The binder covers a patch of strands and adjoining loops on a NEAT domain-containing protein from Brochothrix thermosphacta, a surface where aromatic and aliphatic side chains lie among charged ones. The binder is a nanobody (VHH) of 121 residues. Every structure and binding outcome here comes from computation rather than experiment.

Target sequence: MATPTEPEKPAALADGTYKIPFAAKHATEDKASSMQKYFDNPVYIQVKDGKRTAAMTINDTDTVKEFQTTVDGAFKETTTLSTKDKTRTVQFNVPDENADLLAHVNYEAPFNGGVHKGSADFRLAFDTTQATKVADSEFPVATPTEPEKPAALADGTYKIPF

Starting binder: EVQLVESGGGLVQPGGSLRLSCAASGFTISTRIMSWVRQAPGKGLEWIGRIFLSGYAAYNPSLKSLVTISRDNSKNTLYLQMNSLRAEDTATYYCATVKGFTGRRLTYDYWGQGTTVTVSS

Modelled complex:
Amino acid sequence: MATPTEPEKPAALADGTYKIPFAAKHATEDKASSMQKYFDNPVYIQVKDGKRTAAMTINDTDTVKEFQTTVDGAFKETTTLSTKDKTRTVQFNVPDENADLLAHVNYEAPFNGGVHKGSADFRLAFDTTQATKVADSEFPVATPTEPEKPAALADGTYKIPF
Amino acid sequence: EVQLVESGGGLVQPGGSLRLSCAASGFTISTRIMSWVRQAPGKGLEWIGRIFLSGYAAYNPSLKSLVTISRDNSKNTLYLQMNSLRAEDTATYYCATVKGFTGRRLTYDYWGQGTTVTVSS
């Protein structure tokens, strides 16, 4: 009995660093997820020694409190590389850039003078056909957490402790 | 190391209700997406529903009014409540953990051995 031949998968990306457009989709249905707007597009993916690491910027850290992706089926918090203002750049593994990746967010949103806490399940779909190879130095790196700068002083008179 | 053990099957009369359990060990169920799937005698696998990390559950539309999926994280156990059972609900019921995607197809890595439900007068 002949076994049906599966469609040929897109070729794996060679070693290098790439900018890759992605879509945030509903976790299992073929439709958009509202989570799309909280992440900068495109994502960086670096392929090195057979490992694929993504770096992605969350552009609203007041809303997105936790961002998890799957590692062998289990959801794990992404690693924070840097923070700046209300953004956070994170790193996570991508087992296969030609497969969708399950993701989860815990979020907070304003509601009746307090906050509404919620969560969203979704998936990342990478468009590797639109990958653009870039220099390896463009891949985001971890930075030490900078001390929070004092708010800029307004014009006026200030009291200075000793 | 990972194990899933279904229980709660048995003989039930038409119109009855039954709650199946899926006890997990070797992992914490709150960290994985899980599904219930069934197989009637001589038939293929039929997806019943899936529970996500958020606790949201999605169901097979043909079964949605008859089933409810829940979990109790303190007991590391997934449940399937079935109501208004009919003869065509006779099947072996499995729980499974979602591994992720191969391309755009959702795949599973761990399965229980199943528990049999027989709906008969």

Numbering is sequential along each chain, not by an antibody scheme. In the starting binder, CDR1 residues T31, R32 and I33 lie along target D72 to F75, with I33 also reaching target L102. In CDR2, F52 rests against target A27, T28 and D121, L53 covers target F75 and H104, and S54 hydrogen-bonds to target D121. CDR3 places F101 against target D100, L102 and R123, and G103 beside target D100. Each mutant is compared with the parent, meaning the best design so far, and all changes are in the binder.

T31R, in CDR1, strongly favors predicted binding to the target. T31 makes a backbone-to-backbone hydrogen bond with F75, on a target strand. R31 keeps that bond and adds another from its side chain to the F75 backbone. The longer arginine probably brings a donor within reach of the strand, which threonine does not manage. This mutant becomes the parent.

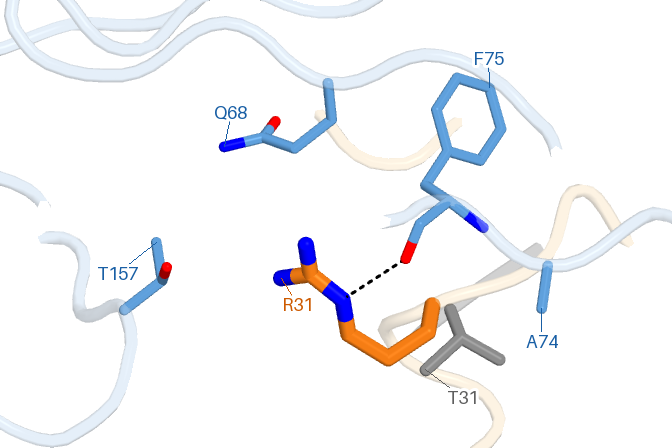
T31R near target Q68, A74 and F75, with the old side chain in gray, the new one in orange and target residues in blue. Throughout, dashed lines are the polar contacts of just the one model drawn; the text follows the consensus of the predictions, so the two can differ.

When V98T is introduced into CDR3 of the parent, modelled binding is greatly weakened. V98 only grazes target G73 and L102, and T98 keeps just the light touch on G73. The two side chains are nearly the same shape, so the cost may come from putting a hydroxyl in a nonpolar spot, though such faint contacts hardly explain its size. V98 stays.

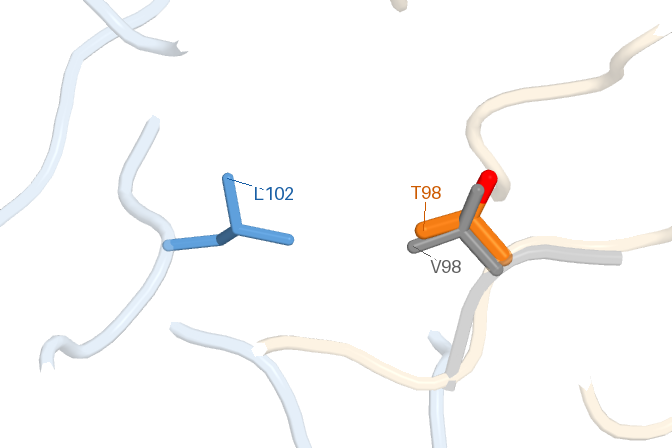
V98T, shown with target L102.

The model suggests that S54T, in CDR2, leaves affinity far lower than before. S54 hydrogen-bonds to target D121 through both backbone and side chain. T54 keeps these bonds and adds packing against target S119, A120 and D121, but binder R32 loses its hydrogen bond to the target D72 backbone and its contact with A74. The extra methyl may shift the binder enough to loosen CDR1.

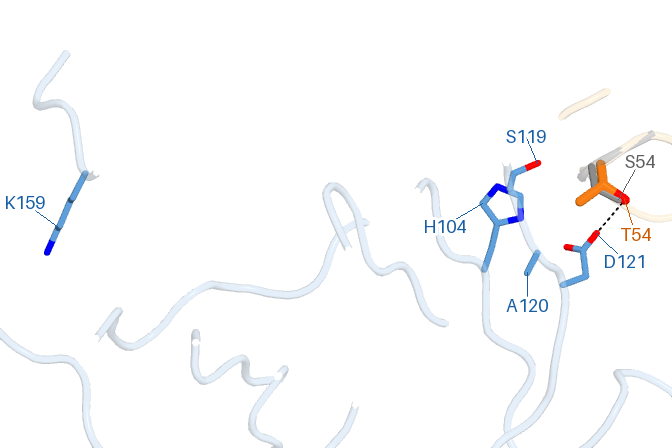
S54T among target H104, S119, A120 and D121.

In the F101L mutant, computed recognition of the target is much poorer. This CDR3 position lies against target D100, L102 and R123 with either side chain, so no lost partner accounts for the drop. A flat ring plausibly fills the space between a leucine and an arginine better than a smaller, branched side chain does.

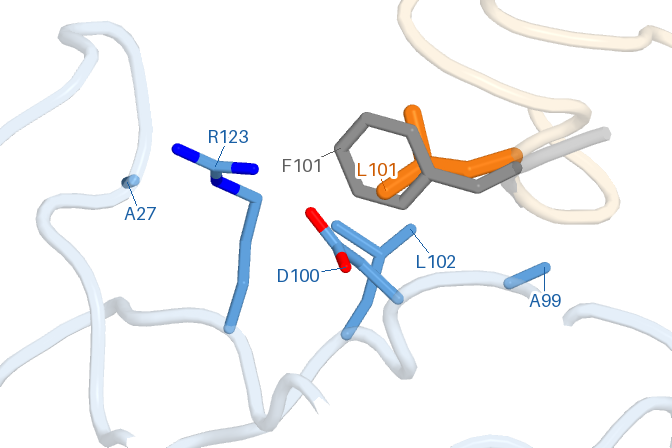
F101L with target D100, L102 and R123 nearby.

The CDR3 mutant G103L is predicted to bind far more weakly than the parent. G103 makes a backbone-to-backbone hydrogen bond with D100, in a target loop. With leucine here the binder cannot be placed reliably, so there are no new contacts to read. The loop may need the small size of glycine, or backbone angles that other residues adopt poorly.

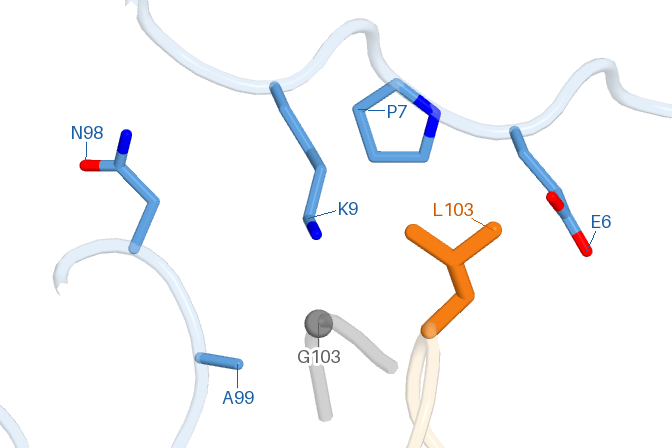
G103L, drawn with target E6, P7, K9, N98 and A99.

Predicted affinity for the L53E mutant goes down sharply. In the parent, this CDR2 leucine lies against target F75 and H104 while its backbone hydrogen-bonds to D121. The mutant has no dependable bound position. Glutamate would put a negative charge against aromatic rings and near an aspartate, which is likely a poor exchange for nonpolar packing.

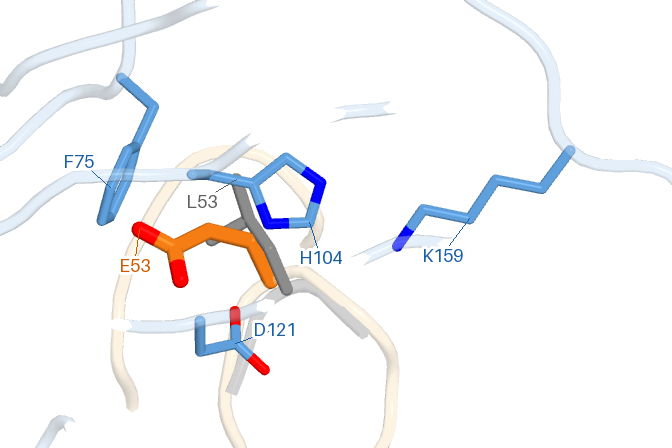
L53E laid onto the parent's pose, with target F75, H104, D121 and K159.

A58D, in CDR2, favors binding to the target in the prediction. A58 has no lasting contact with the target, whereas D58 hydrogen-bonds to T28, in the target loop that binder F52 already touches. A short carboxylate suits a threonine as an acceptor, and the gain probably comes from extending the interface at its edge. The parent is now T31R/A58D.

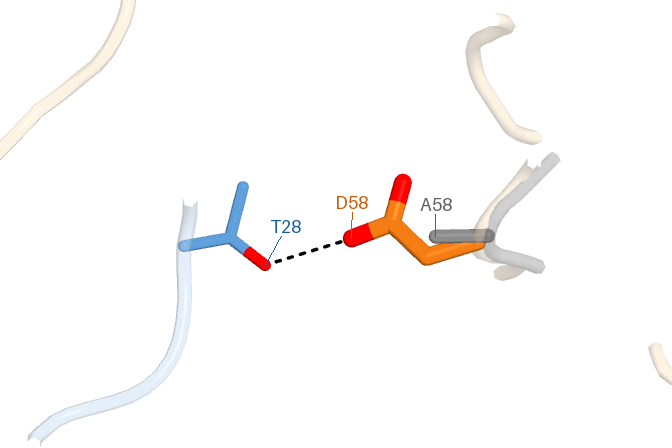
A58D and target T28.

When S54G is introduced into this parent, predicted binding is severely weakened. S54 now sits against target S119 as well as bonding to D121, and the glycine mutant yields no trustworthy complex. Glycine removes the hydroxyl and makes the backbone more flexible. Taken with S54T, this suggests that the site needs a hydroxyl but has little room for more.

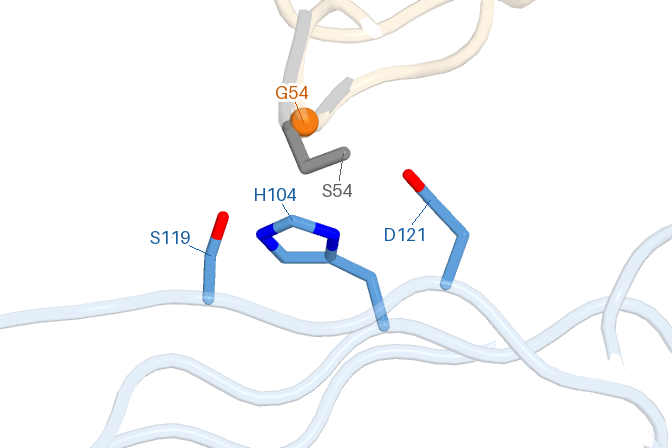
S54G beside target H104, S119 and D121.

The model puts affinity much lower after G100V, in CDR3. G100 brushes target L102, while V100 holds no stable target contact. Elsewhere, binder S54 gains contact with target A120, and binder Y56 meets target A27 and hydrogen-bonds to T28. Binder R104 also moves away from the like charge of target K25. Against that, binder R32 loses its bond to target D72, and binder F101 its contact with target D100. Valine seems to reshape the loop and tip the binder toward CDR2, at a net cost.

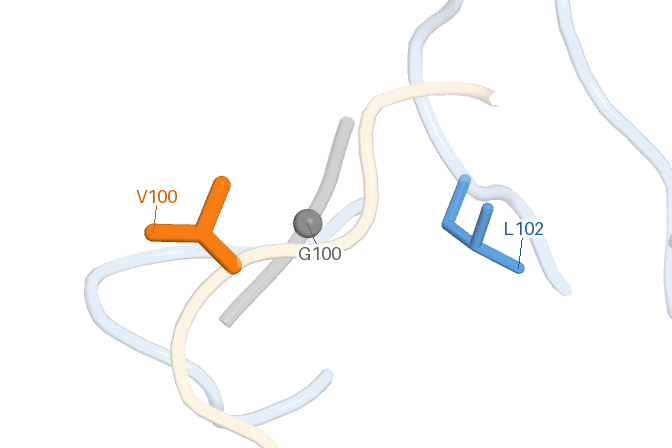
G100V, shown with target L102.

In the Y108F mutant, predicted recognition of the target is poorer. Neither residue at this CDR3 position keeps a contact with the target. Even so, the bond from binder D58 to target T28 and the packing of binder F101 against target D100 disappear, as does the close approach of binder R104 to target K25. The tyrosine hydroxyl may help hold the binder's own shape, making the effect indirect.

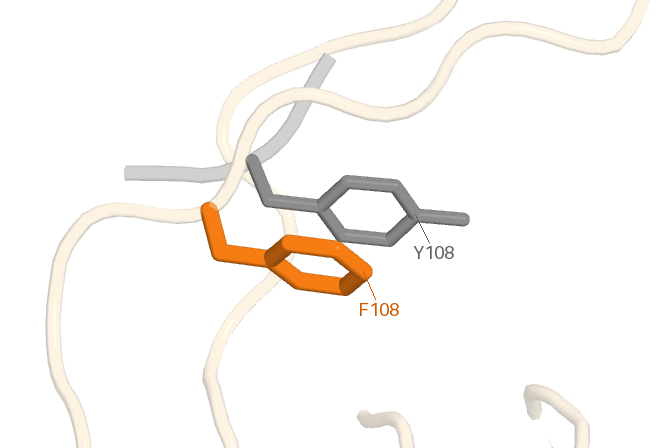
Y108F, with no target residue close enough to be drawn.

The CDR1 mutant R31F is expected to bind much more weakly than the parent. In the current parent, R31 shows only its backbone pairing with target F75, so the side-chain bond seen earlier may not be the whole reason arginine does well. With F31, the placement of the binder is uncertain. Since threonine and phenylalanine both fare far worse, a long, flexible, positively charged side chain seems to matter more than bulk alone.

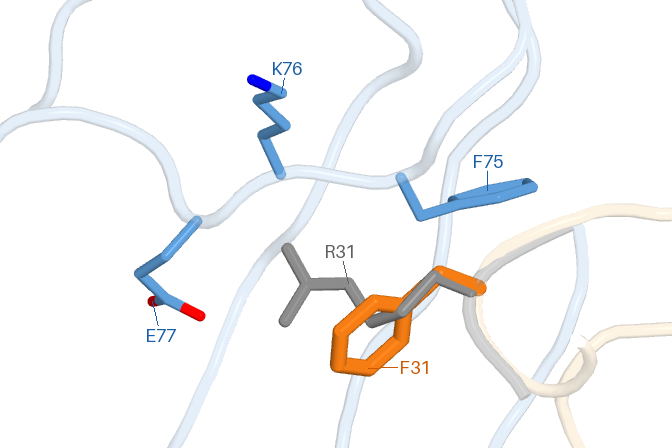
R31F laid onto the parent's pose, next to target F75, K76 and E77.

Predicted affinity for the L53N mutant falls steeply. Leucine covers target F75 and H104, and with asparagine no convincing bound arrangement emerges. Asparagine is close to leucine in size and carries no charge, so the loss with glutamate probably reflects more than repulsion. Both changes remove nonpolar surface.

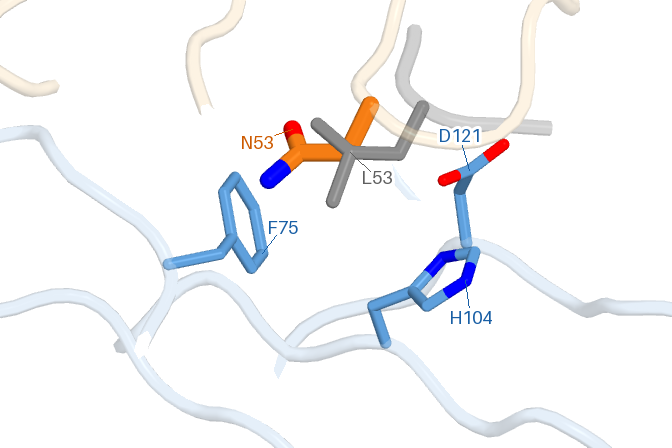
L53N overlaid on the parent's pose, with target F75, H104 and D121.

R104G, in CDR3, disfavors modelled binding. R104 lies close to target K25, so removing its positive charge might look helpful. G104, however, makes no persistent target contact, and binder D58 loses its hydrogen bond to target T28. A second glycine next to binder G103 may loosen the loop enough to outweigh any relief of repulsion.

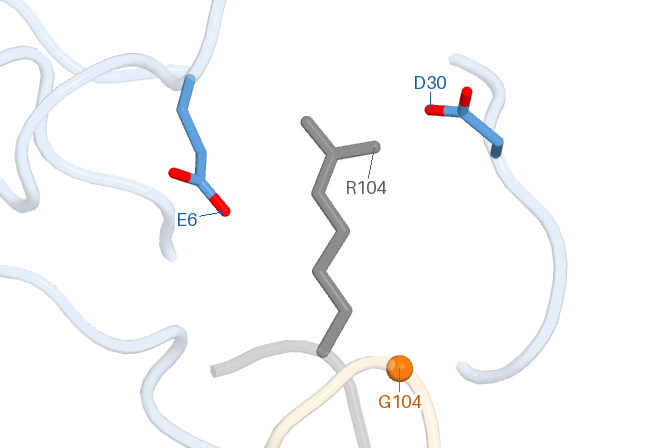
R104G, drawn with target E6 and D30.

When L53H is introduced into the parent, computed binding is greatly weakened. Histidine offers a ring where leucine meets target F75 and H104, yet the mutant does not settle into a reliable position. Its ring is polar and differently shaped. Glutamate, asparagine and histidine together point to a preference for a hydrophobic side chain here.

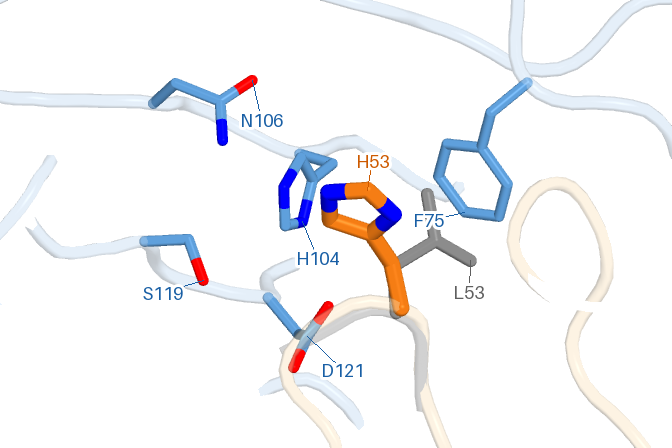
L53H laid onto the parent's pose, among target F75, H104, N106, S119 and D121.

The model suggests that R105T, in CDR3, leaves affinity about where it was. Neither arginine nor threonine engages the target in a sustained way, which fits a position that tolerates a change in length and charge. With no clear gain, the parent keeps R105.

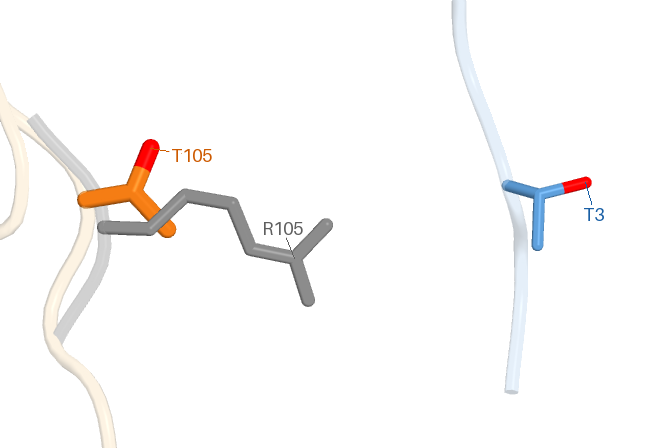
R105T and target T3.

The best design in the series is T31R/A58D. It ranks far above the start in predicted binding, and its interface is modelled with confidence.

Final binder: EVQLVESGGGLVQPGGSLRLSCAASGFTISRRIMSWVRQAPGKGLEWIGRIFLSGYADYNPSLKSLVTISRDNSKNTLYLQMNSLRAEDTATYYCATVKGFTGRRLTYDYWGQGTTVTVSS

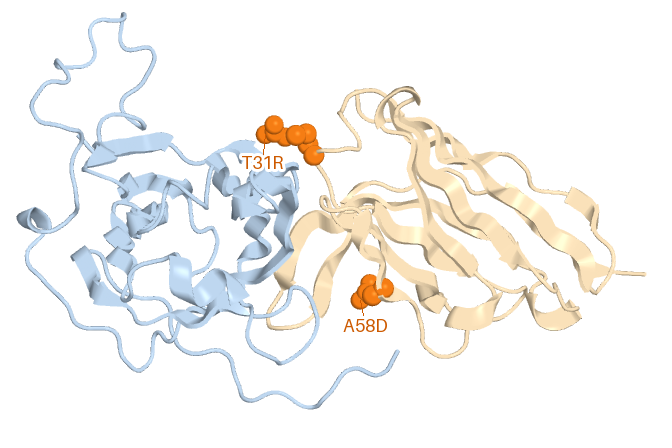
The whole final complex, with the target in pale blue, the binder in pale orange and the side chains of T31R/A58D as orange spheres.

The predictions favor a binder that covers the target's nonpolar strand residues and surrounds them with hydrogen bonds. Binder I33, L53, F101 and L106 together cover target F75, L102 and H104, while binder F52 and Y56 lie along the target loop from H26 to T28. Among the side chains compared, position 53 does best with hydrophobic leucine and position 101 with aromatic phenylalanine. Around this core, the favored binder residues are arginine at 31, paired with the backbone of target F75, serine at 54 for target D121, and aspartate at 58 for target T28. Binder R32 holds the stretch from target D72 to A74.

The predictions argue against polar or charged side chains at binder position 53, adding a methyl to S54 or removing its side chain, phenylalanine at 31, and bulky replacements for G100 or G103. They also favor keeping V98, R104 and Y108, which have little or no favorable contact with the target but may support the shape of CDR3. Of the positions changed, only 105 accepts a substitution with little predicted effect.